Researcher: A loop on the bacterial oxidoreductase KefF carries a distinctive aspartate, wedged in sequence between a proline and a phenylalanine. That loop is part of the site for a 63-residue minibinder.

The target sequence is MVLVIYAHPYPNRSRANRALLGAASQVDGIEVRSLYDLYPDFNIDMEAEQQALVRATAVVWQHPMYWYSVPGLLKHWFDKVLLRGWAYGPGGRALEGKRCLWVTTTGGDPQAFRPEGMHAHPFESFVPPVEQTARFCHMTWEPPLVLHDAHHLPDAEMAHVIDDYRARLRALCAPESRAAGATAEVARG

The starting binder is MMTKEEVKEELLKIGDKYGFSDETKKNLIKNFERKVKKGKIKNPEEYLKWFLFRVQVEYQKFI

Structure prediction before any mutation:
């Protein structure tokens, strides 16, 4: 079972993130936990979240990029859920071997992620903090799915990204005999 | 001093202002009621003040 932790703040939820979430709902074996809908008051139920994680063989963190990182409630989720002695540290092996897929969207031109661009750094420079969070919890990091310029993406390109995301999710649901990074074109279930 | 019902009404108004779905508003009310039942909130008005501060900080200032 794949657990999607979806974190999109109110009020202006993006078309791209809604479409990606819609794609997830079409795949068997996906559980979605929308943090801003479950916990609009930021009062996370740590036990419920840890129980959901235990059931999962793969975890997806899906969110828009906020301040070059995760939205506040997802960061709070890290703090409240990924506890010493459970997710990391002595005896903290609850997530060991689970696959982790980062799915994030940006509002801007991918060319802005260059030394001469608005964001000054290649996008790859912003990956390590999230990747290391997963690795520190003993998870296996999957190649991220990053959707740039989400506000202006033509419908045809959006459909291709949606198909790709659905295929990635089906591959995560499959038995662990998968070929690494292979196309996950699977017949609709 | 506000009653629990008055606080619920204000929470729903805030939810509408920020575009919460009906399901999300139900979750907000359930979370409030759970905290009251467990004794974690002695004063319902204090919860409302905290929630109002939270939404002003978290929901209107990100890209």

Modeller: That is the target's Asp41, between Pro40 and Phe42, with Asp37 and Tyr10 also in the site. All structures and effects on binding here are computed, and none has been tested experimentally.

Researcher: The first candidate is G19Y/Y47H. The binder's Gly19 grazes target Tyr10, and its Tyr47 hydrogen-bonds to Asp41.

Modeller: It ranks worse than the start. Tyr19 finds no lasting partner, and His47 only brushes target Asn43, perhaps being too short to reach Asp41. The binder's Phe20 and Thr24 also leave Tyr10, so either mutation could be responsible.

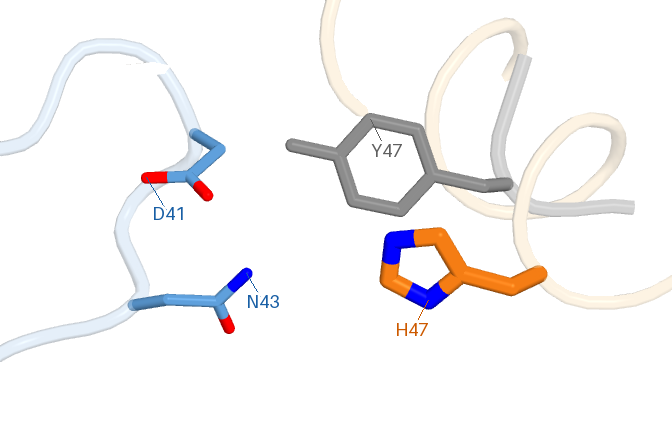
Y47H near target Asp41 and Asn43, with the old side chain gray, the new one orange and target residues blue. In every panel, a dashed line is a polar contact in that particular model; the text goes by what most predictions agree on, which may be fewer bonds.

Researcher: What about W50Q/Y59F? In the binder's third helix, Trp50 has no consistent contact, while Tyr59 rests against target Tyr36.

Modeller: The pair is predicted to be deleterious. Gln50 stays unengaged, and Phe59 shifts to target Tyr10 and Pro11. Losing the hydroxyl may reposition that ring, or losing tryptophan may unsettle the helix.

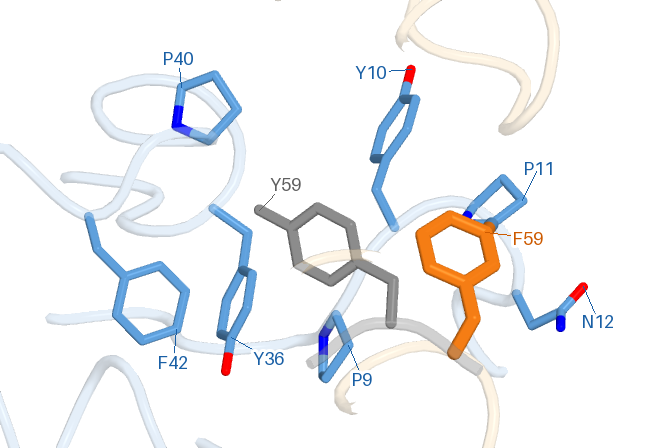
Y59F with target residues including Tyr10, Pro11 and Tyr36.

Researcher: N27S/Y59I changes that Tyr36 contact too, along with the binder's Asn27, which hydrogen-bonds from the second helix to the backbone of target Asp37.

Modeller: This ranks far worse, and no reliable bound arrangement emerges. Serine may fall short of the backbone and isoleucine may replace a flat ring poorly, but their effects cannot be separated.

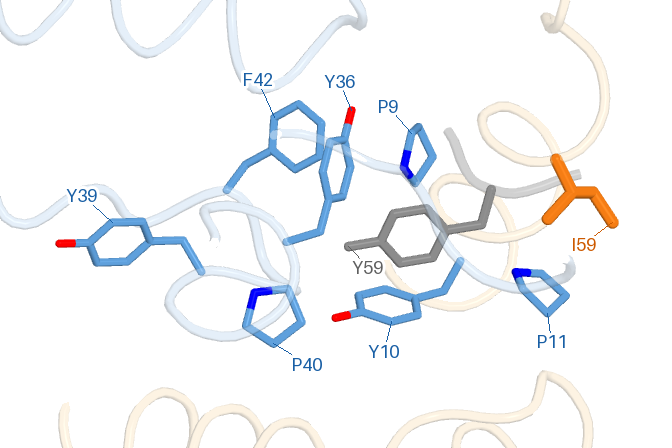
Y59I with target residues including Tyr10, Tyr36 and Pro40.

Researcher: And F20V alone? Phe20, in the loop before the binder's second helix, lies against target Tyr10 and Pro40.

Modeller: It is predicted to impair binding severely. The binder's placement becomes uncertain, leaving no contacts to interpret. Valine, short and branched beside the backbone, may fill this space badly or distort the loop.

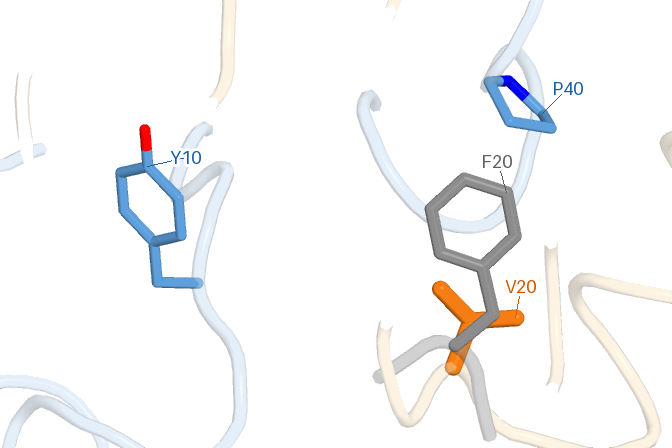
F20V near target Tyr10 and Pro40.

Researcher: F20H/E58W replaces the same phenylalanine, plus the binder's Glu58, which leans on target Phe42.

Modeller: The candidate ranks far worse, again without a trustworthy complex. Histidine may be too polar for position 20, or tryptophan too bulky for position 58.

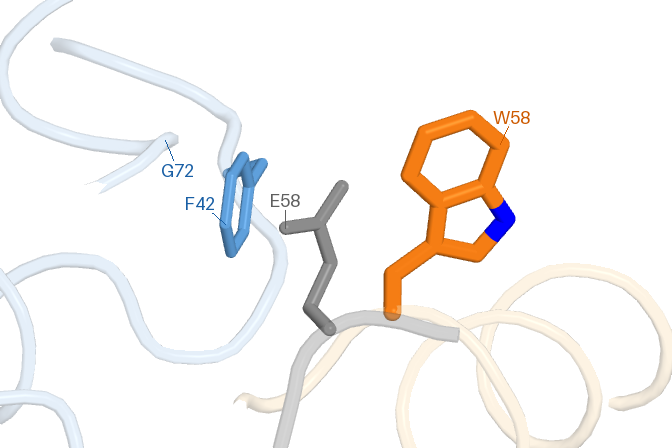
E58W near target Phe42 and Gly72.

Researcher: How about P44K/F62Y? The binder's Pro44 sits early in the third helix, clear of the target, and its Phe62 touches target Tyr66 and Trp67.

Modeller: These mutations are predicted to impair binding. Lys44 remains out of contact, and Tyr62 keeps Tyr66 but loses Trp67. The added hydroxyl may fit poorly, or the helix may miss the rigid proline.

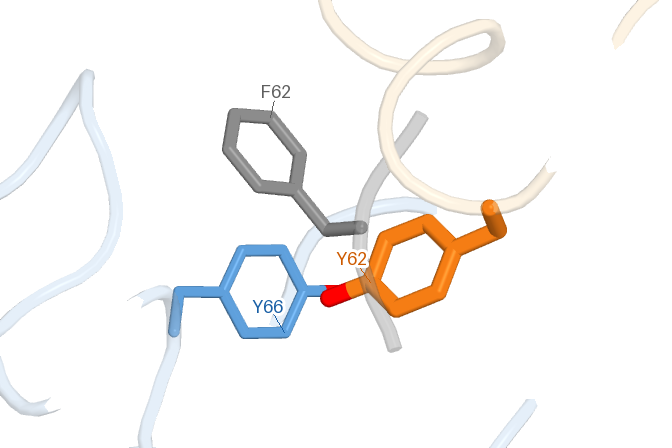
F62Y near target Tyr66, with the old binder overlaid on the new pose.

Researcher: Next comes E23S/R54I. The binder's Glu23 has no regular partner, and its Arg54 lies against target Phe42.

Modeller: It ranks far better and becomes the working design. Ser23 hydrogen-bonds to target Asp37, as now do the binder's Thr24 backbone and Asn27, although Phe20 and Thr24 lose Tyr10. Ile54 keeps the Phe42 contact. Serine plausibly replaces charge repulsion with a donor, while isoleucine offers the ring a nonpolar surface. Neither can claim the credit alone.

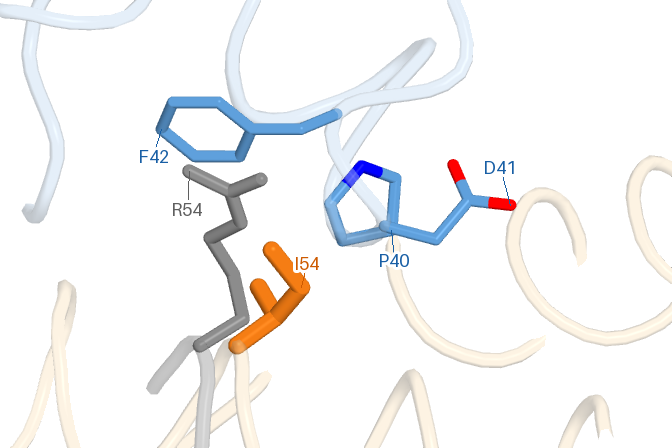
R54I beside target Pro40, Asp41 and Phe42.

Researcher: On that design, what does N27D/F62A do? The binder's Asn27 now bonds to Asp37 and touches target Leu38, while its Phe62 meets target Pro9, Tyr10 and Tyr66.

Modeller: The prediction is strongly deleterious. Asp27 disengages, Ala62 retains only Tyr66, and the Ser23 and Thr24 backbone bonds to Asp37 disappear. Aspartate probably repels Asp37 where an amide could donate a hydrogen bond, and alanine gives up considerable surface.

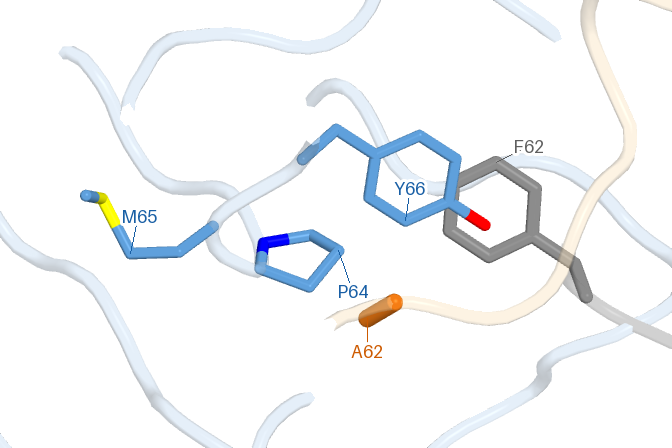
F62A near target Pro64, Met65 and Tyr66, with the old binder overlaid on the new pose.

Researcher: Consider S21Q/E58F. The binder's loop residue Ser21 skims target Asn12 and Asp37, and its Glu58 still rests on Phe42.

Modeller: The pair is predicted to be neutral, so the working design stands. Gln21 hydrogen-bonds to Asn12, and Phe58 touches Phe42. An exposed hydrogen bond may gain little over bonding to water.

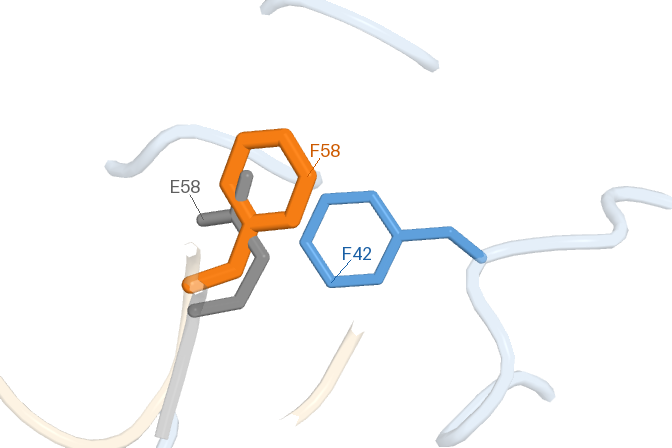
E58F beside target Phe42.

Researcher: N27Q/Y59E also alters Asn27, with its bonds to Asp37. The binder's Tyr59 now lies against target Tyr36 and Pro40, bonding to the Pro40 backbone and, through its own backbone, to Tyr10.

Modeller: That ranks far worse. Gln27 touches only Leu38, Glu59 loses the target, and Ser23 lets go of Asp37. Glutamine may be too long for the amide's bonding geometry, while glutamate trades a ring for a negative charge near an acidic surface.

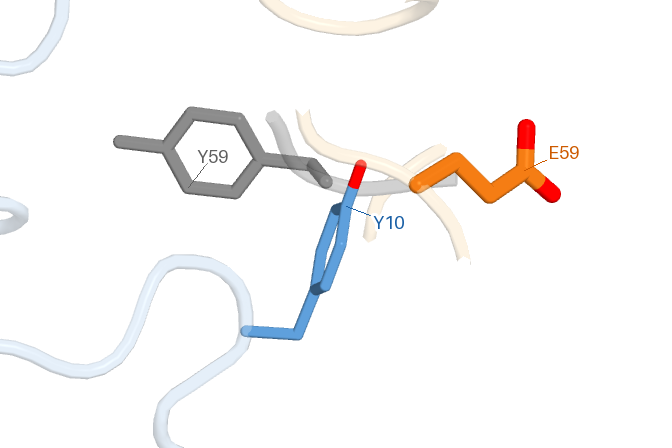
Y59E near target Tyr10, with the old binder overlaid on the new pose.

Researcher: What of E58I/I63V? The binder's Glu58 contacts Phe42, and its terminal Ile63 just reaches target Tyr10.

Modeller: The ranking is essentially unchanged, and neither is kept. Ile58 still meets Phe42, and Val63 only skirts target Tyr10 and Arg13. Position 58 seems to accept several side chains against that ring.

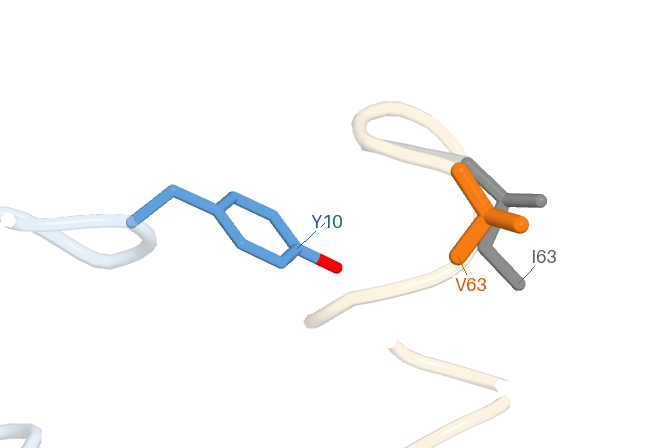
I63V near target Tyr10.

Researcher: And P44L by itself, replacing the binder proline that stays clear of the target?

Modeller: It is predicted to be deleterious. Leu44 makes no contact either, yet the binder's Asn31 and Tyr47 sit less snugly against Asp41. The effect looks indirect: proline may shape the start of the third helix, which would also fit the P44K/F62Y result.

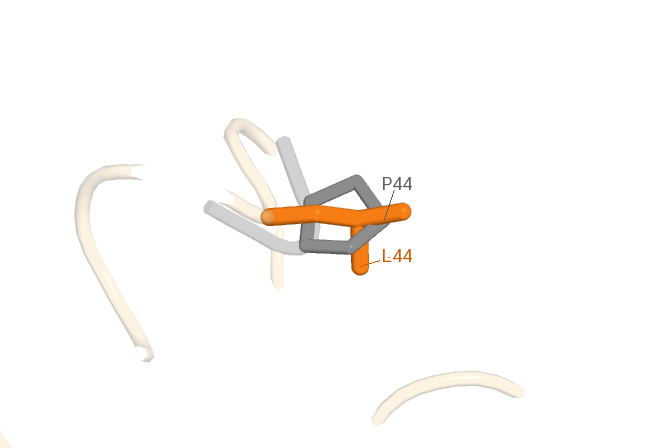
P44L with the old binder overlaid on the new pose and no target residue close enough to draw.

Researcher: Now F20L/V55A. Here the binder's Phe20 touches target Pro40, and its Val55 has no persistent target contact.

Modeller: This is predicted to improve binding, and both mutations join the working design. Leu20 merely grazes Tyr10, and Ala55 stays out of contact. Elsewhere, the binder's Tyr18 backbone bonds to Tyr10, and its Arg34 forms a salt bridge with target Asp45. The mutated residues' contacts do not explain the gain, though the helices may settle differently. Position 20 evidently need not be aromatic in this setting.

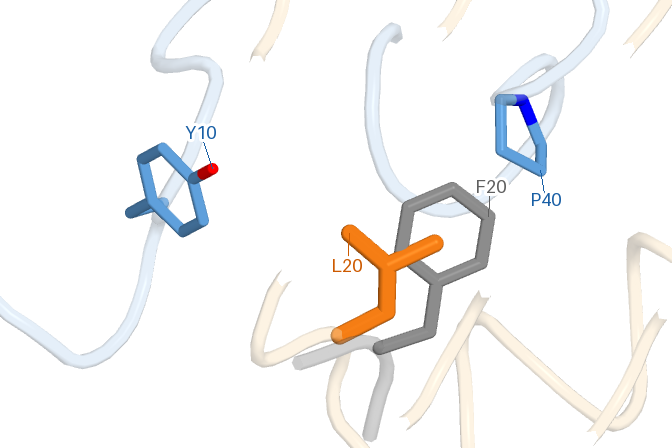
F20L near target Tyr10 and Pro40.

Researcher: R34I replaces the binder arginine that pairs with Asp45. How does it fare?

Modeller: It ranks about the same, and Arg34 stays. Ile34 has no stable contact, so the salt bridge appears dispensable, perhaps because water screens those charges.

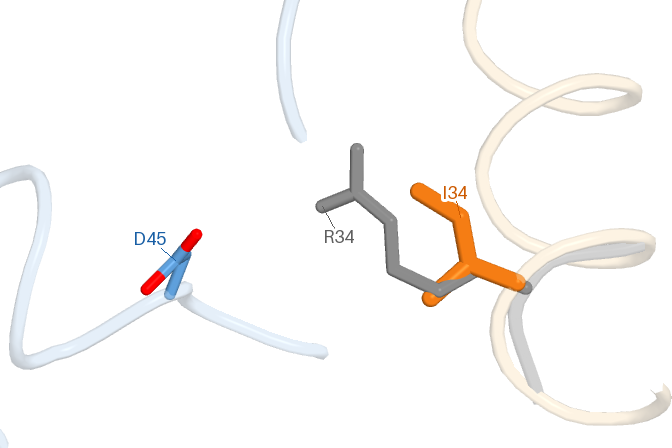
R34I near target Asp45.

Researcher: Beside it is K35L. The binder's Lys35 hydrogen-bonds to target Asn43 and lies against it.

Modeller: Leucine is predicted to be beneficial and is carried forward. It keeps the Asn43 contact without the hydrogen bond. The binder's Leu28 gains contact with Asp41, Tyr59 with Pro40, and Arg34 bonds to the Asn43 backbone, while Tyr18 loses its bond to Tyr10. A less flexible, nonpolar side chain may seat the helix more closely.

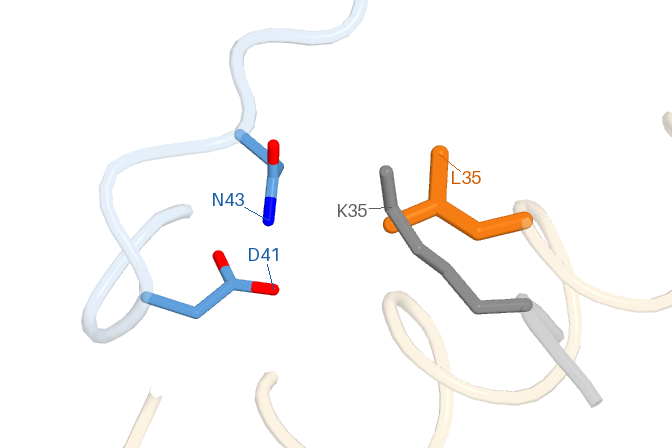
K35L beside target Asp41 and Asn43.

Researcher: Then L28A/Y47M? The binder's Leu28 covers target Pro40 and Asp41, and its Tyr47 both touches and hydrogen-bonds to Asp41.

Modeller: Together they rank worse. Ala28 hardly reaches Pro40, and Met47 touches Asp41 but has no hydroxyl to offer. Lost bulk and a lost donor are both plausible causes.

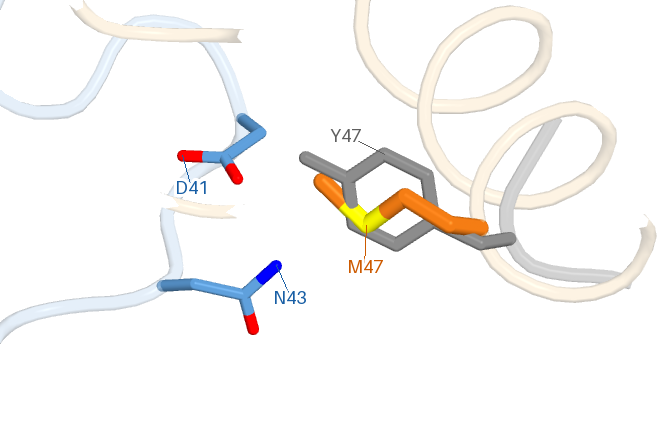
Y47M near target Asp41 and Asn43.

Researcher: In N31L/F62V, the binder's Asn31 starts out bonded to Asp41 and the Leu38 backbone, and its Phe62 rests on target Tyr10.

Modeller: The pair is predicted to impair binding greatly. Leu31 loses both bonds and moves against Pro40, while Val62 touches target Pro9, Tyr10 and Tyr66. The binder's Thr24, Asn27 and Leu28 also lose contacts. Leucine probably leaves polar target groups unsatisfied, though valine may contribute.

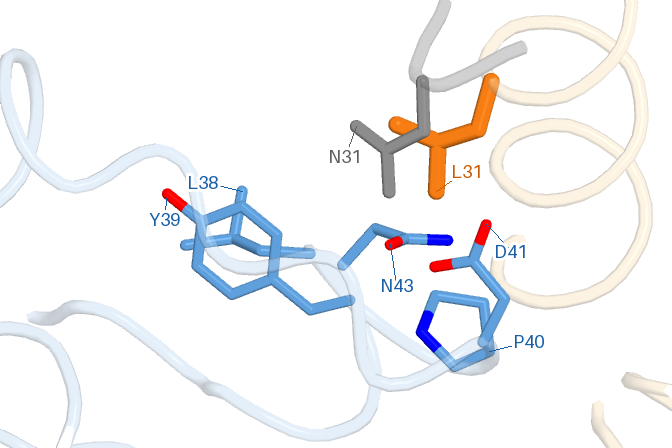
N31L with target Leu38, Tyr39, Pro40, Asp41 and Asn43.

Researcher: What about F51R? The binder's Phe51 lies across target Pro40 and Asp41.

Modeller: It ranks far worse. Arg51 touches Asp41 and bonds to its backbone but loses Pro40, and the binder's Trp50 and Tyr59 lose their bonds to the target backbone. Despite the nearby acid, this position seems to need a nonpolar face, and burying a charge is probably costly.

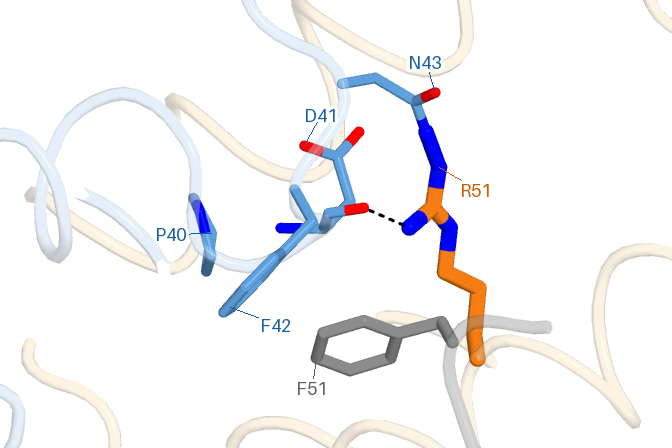
F51R with target Pro40, Asp41, Phe42 and Asn43.

Researcher: Which design is best overall?

Modeller: The one carrying F20L/E23S/K35L/R54I/V55A, which ranks far better than the start and has a confidently predicted interface.

Its sequence is MMTKEEVKEELLKIGDKYGLSDSTKKNLIKNFERLVKKGKIKNPEEYLKWFLFIAQVEYQKFI

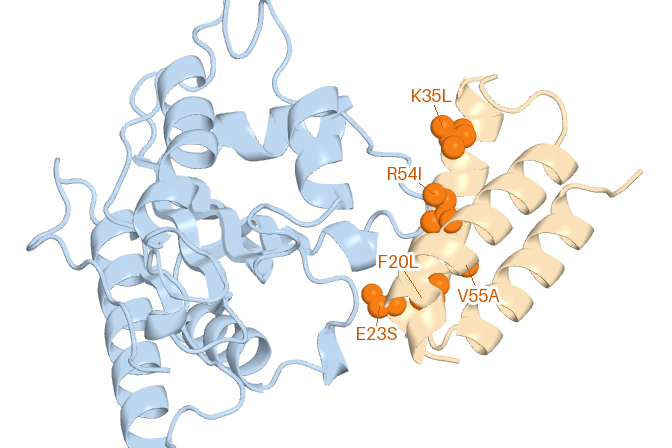
The final complex, with the target pale blue, the binder pale orange and side chains that differ from the start as orange spheres.

Researcher: So what does this target want from a binder?

Modeller: The predictions favor neutral hydrogen-bond donors around its aspartates: the binder's Ser23, Thr24 and Asn27 at Asp37, and Asn31 and Tyr47 at Asp41. They favor broad, largely nonpolar side chains over target Pro40, namely Leu28, Phe51 and Tyr59. The binder's Ile54 meets Phe42, Leu35 meets Asn43, and Phe62 meets Tyr10. Binder positions 34 and 58 appear more tolerant.

The predictions argue against acids facing this acidic stretch, and against shrinking or stripping the donors, although that evidence comes from paired mutations. Single mutations support leucine at binder position 35 and keeping Pro44, and they warn against valine at 20 and arginine at 51.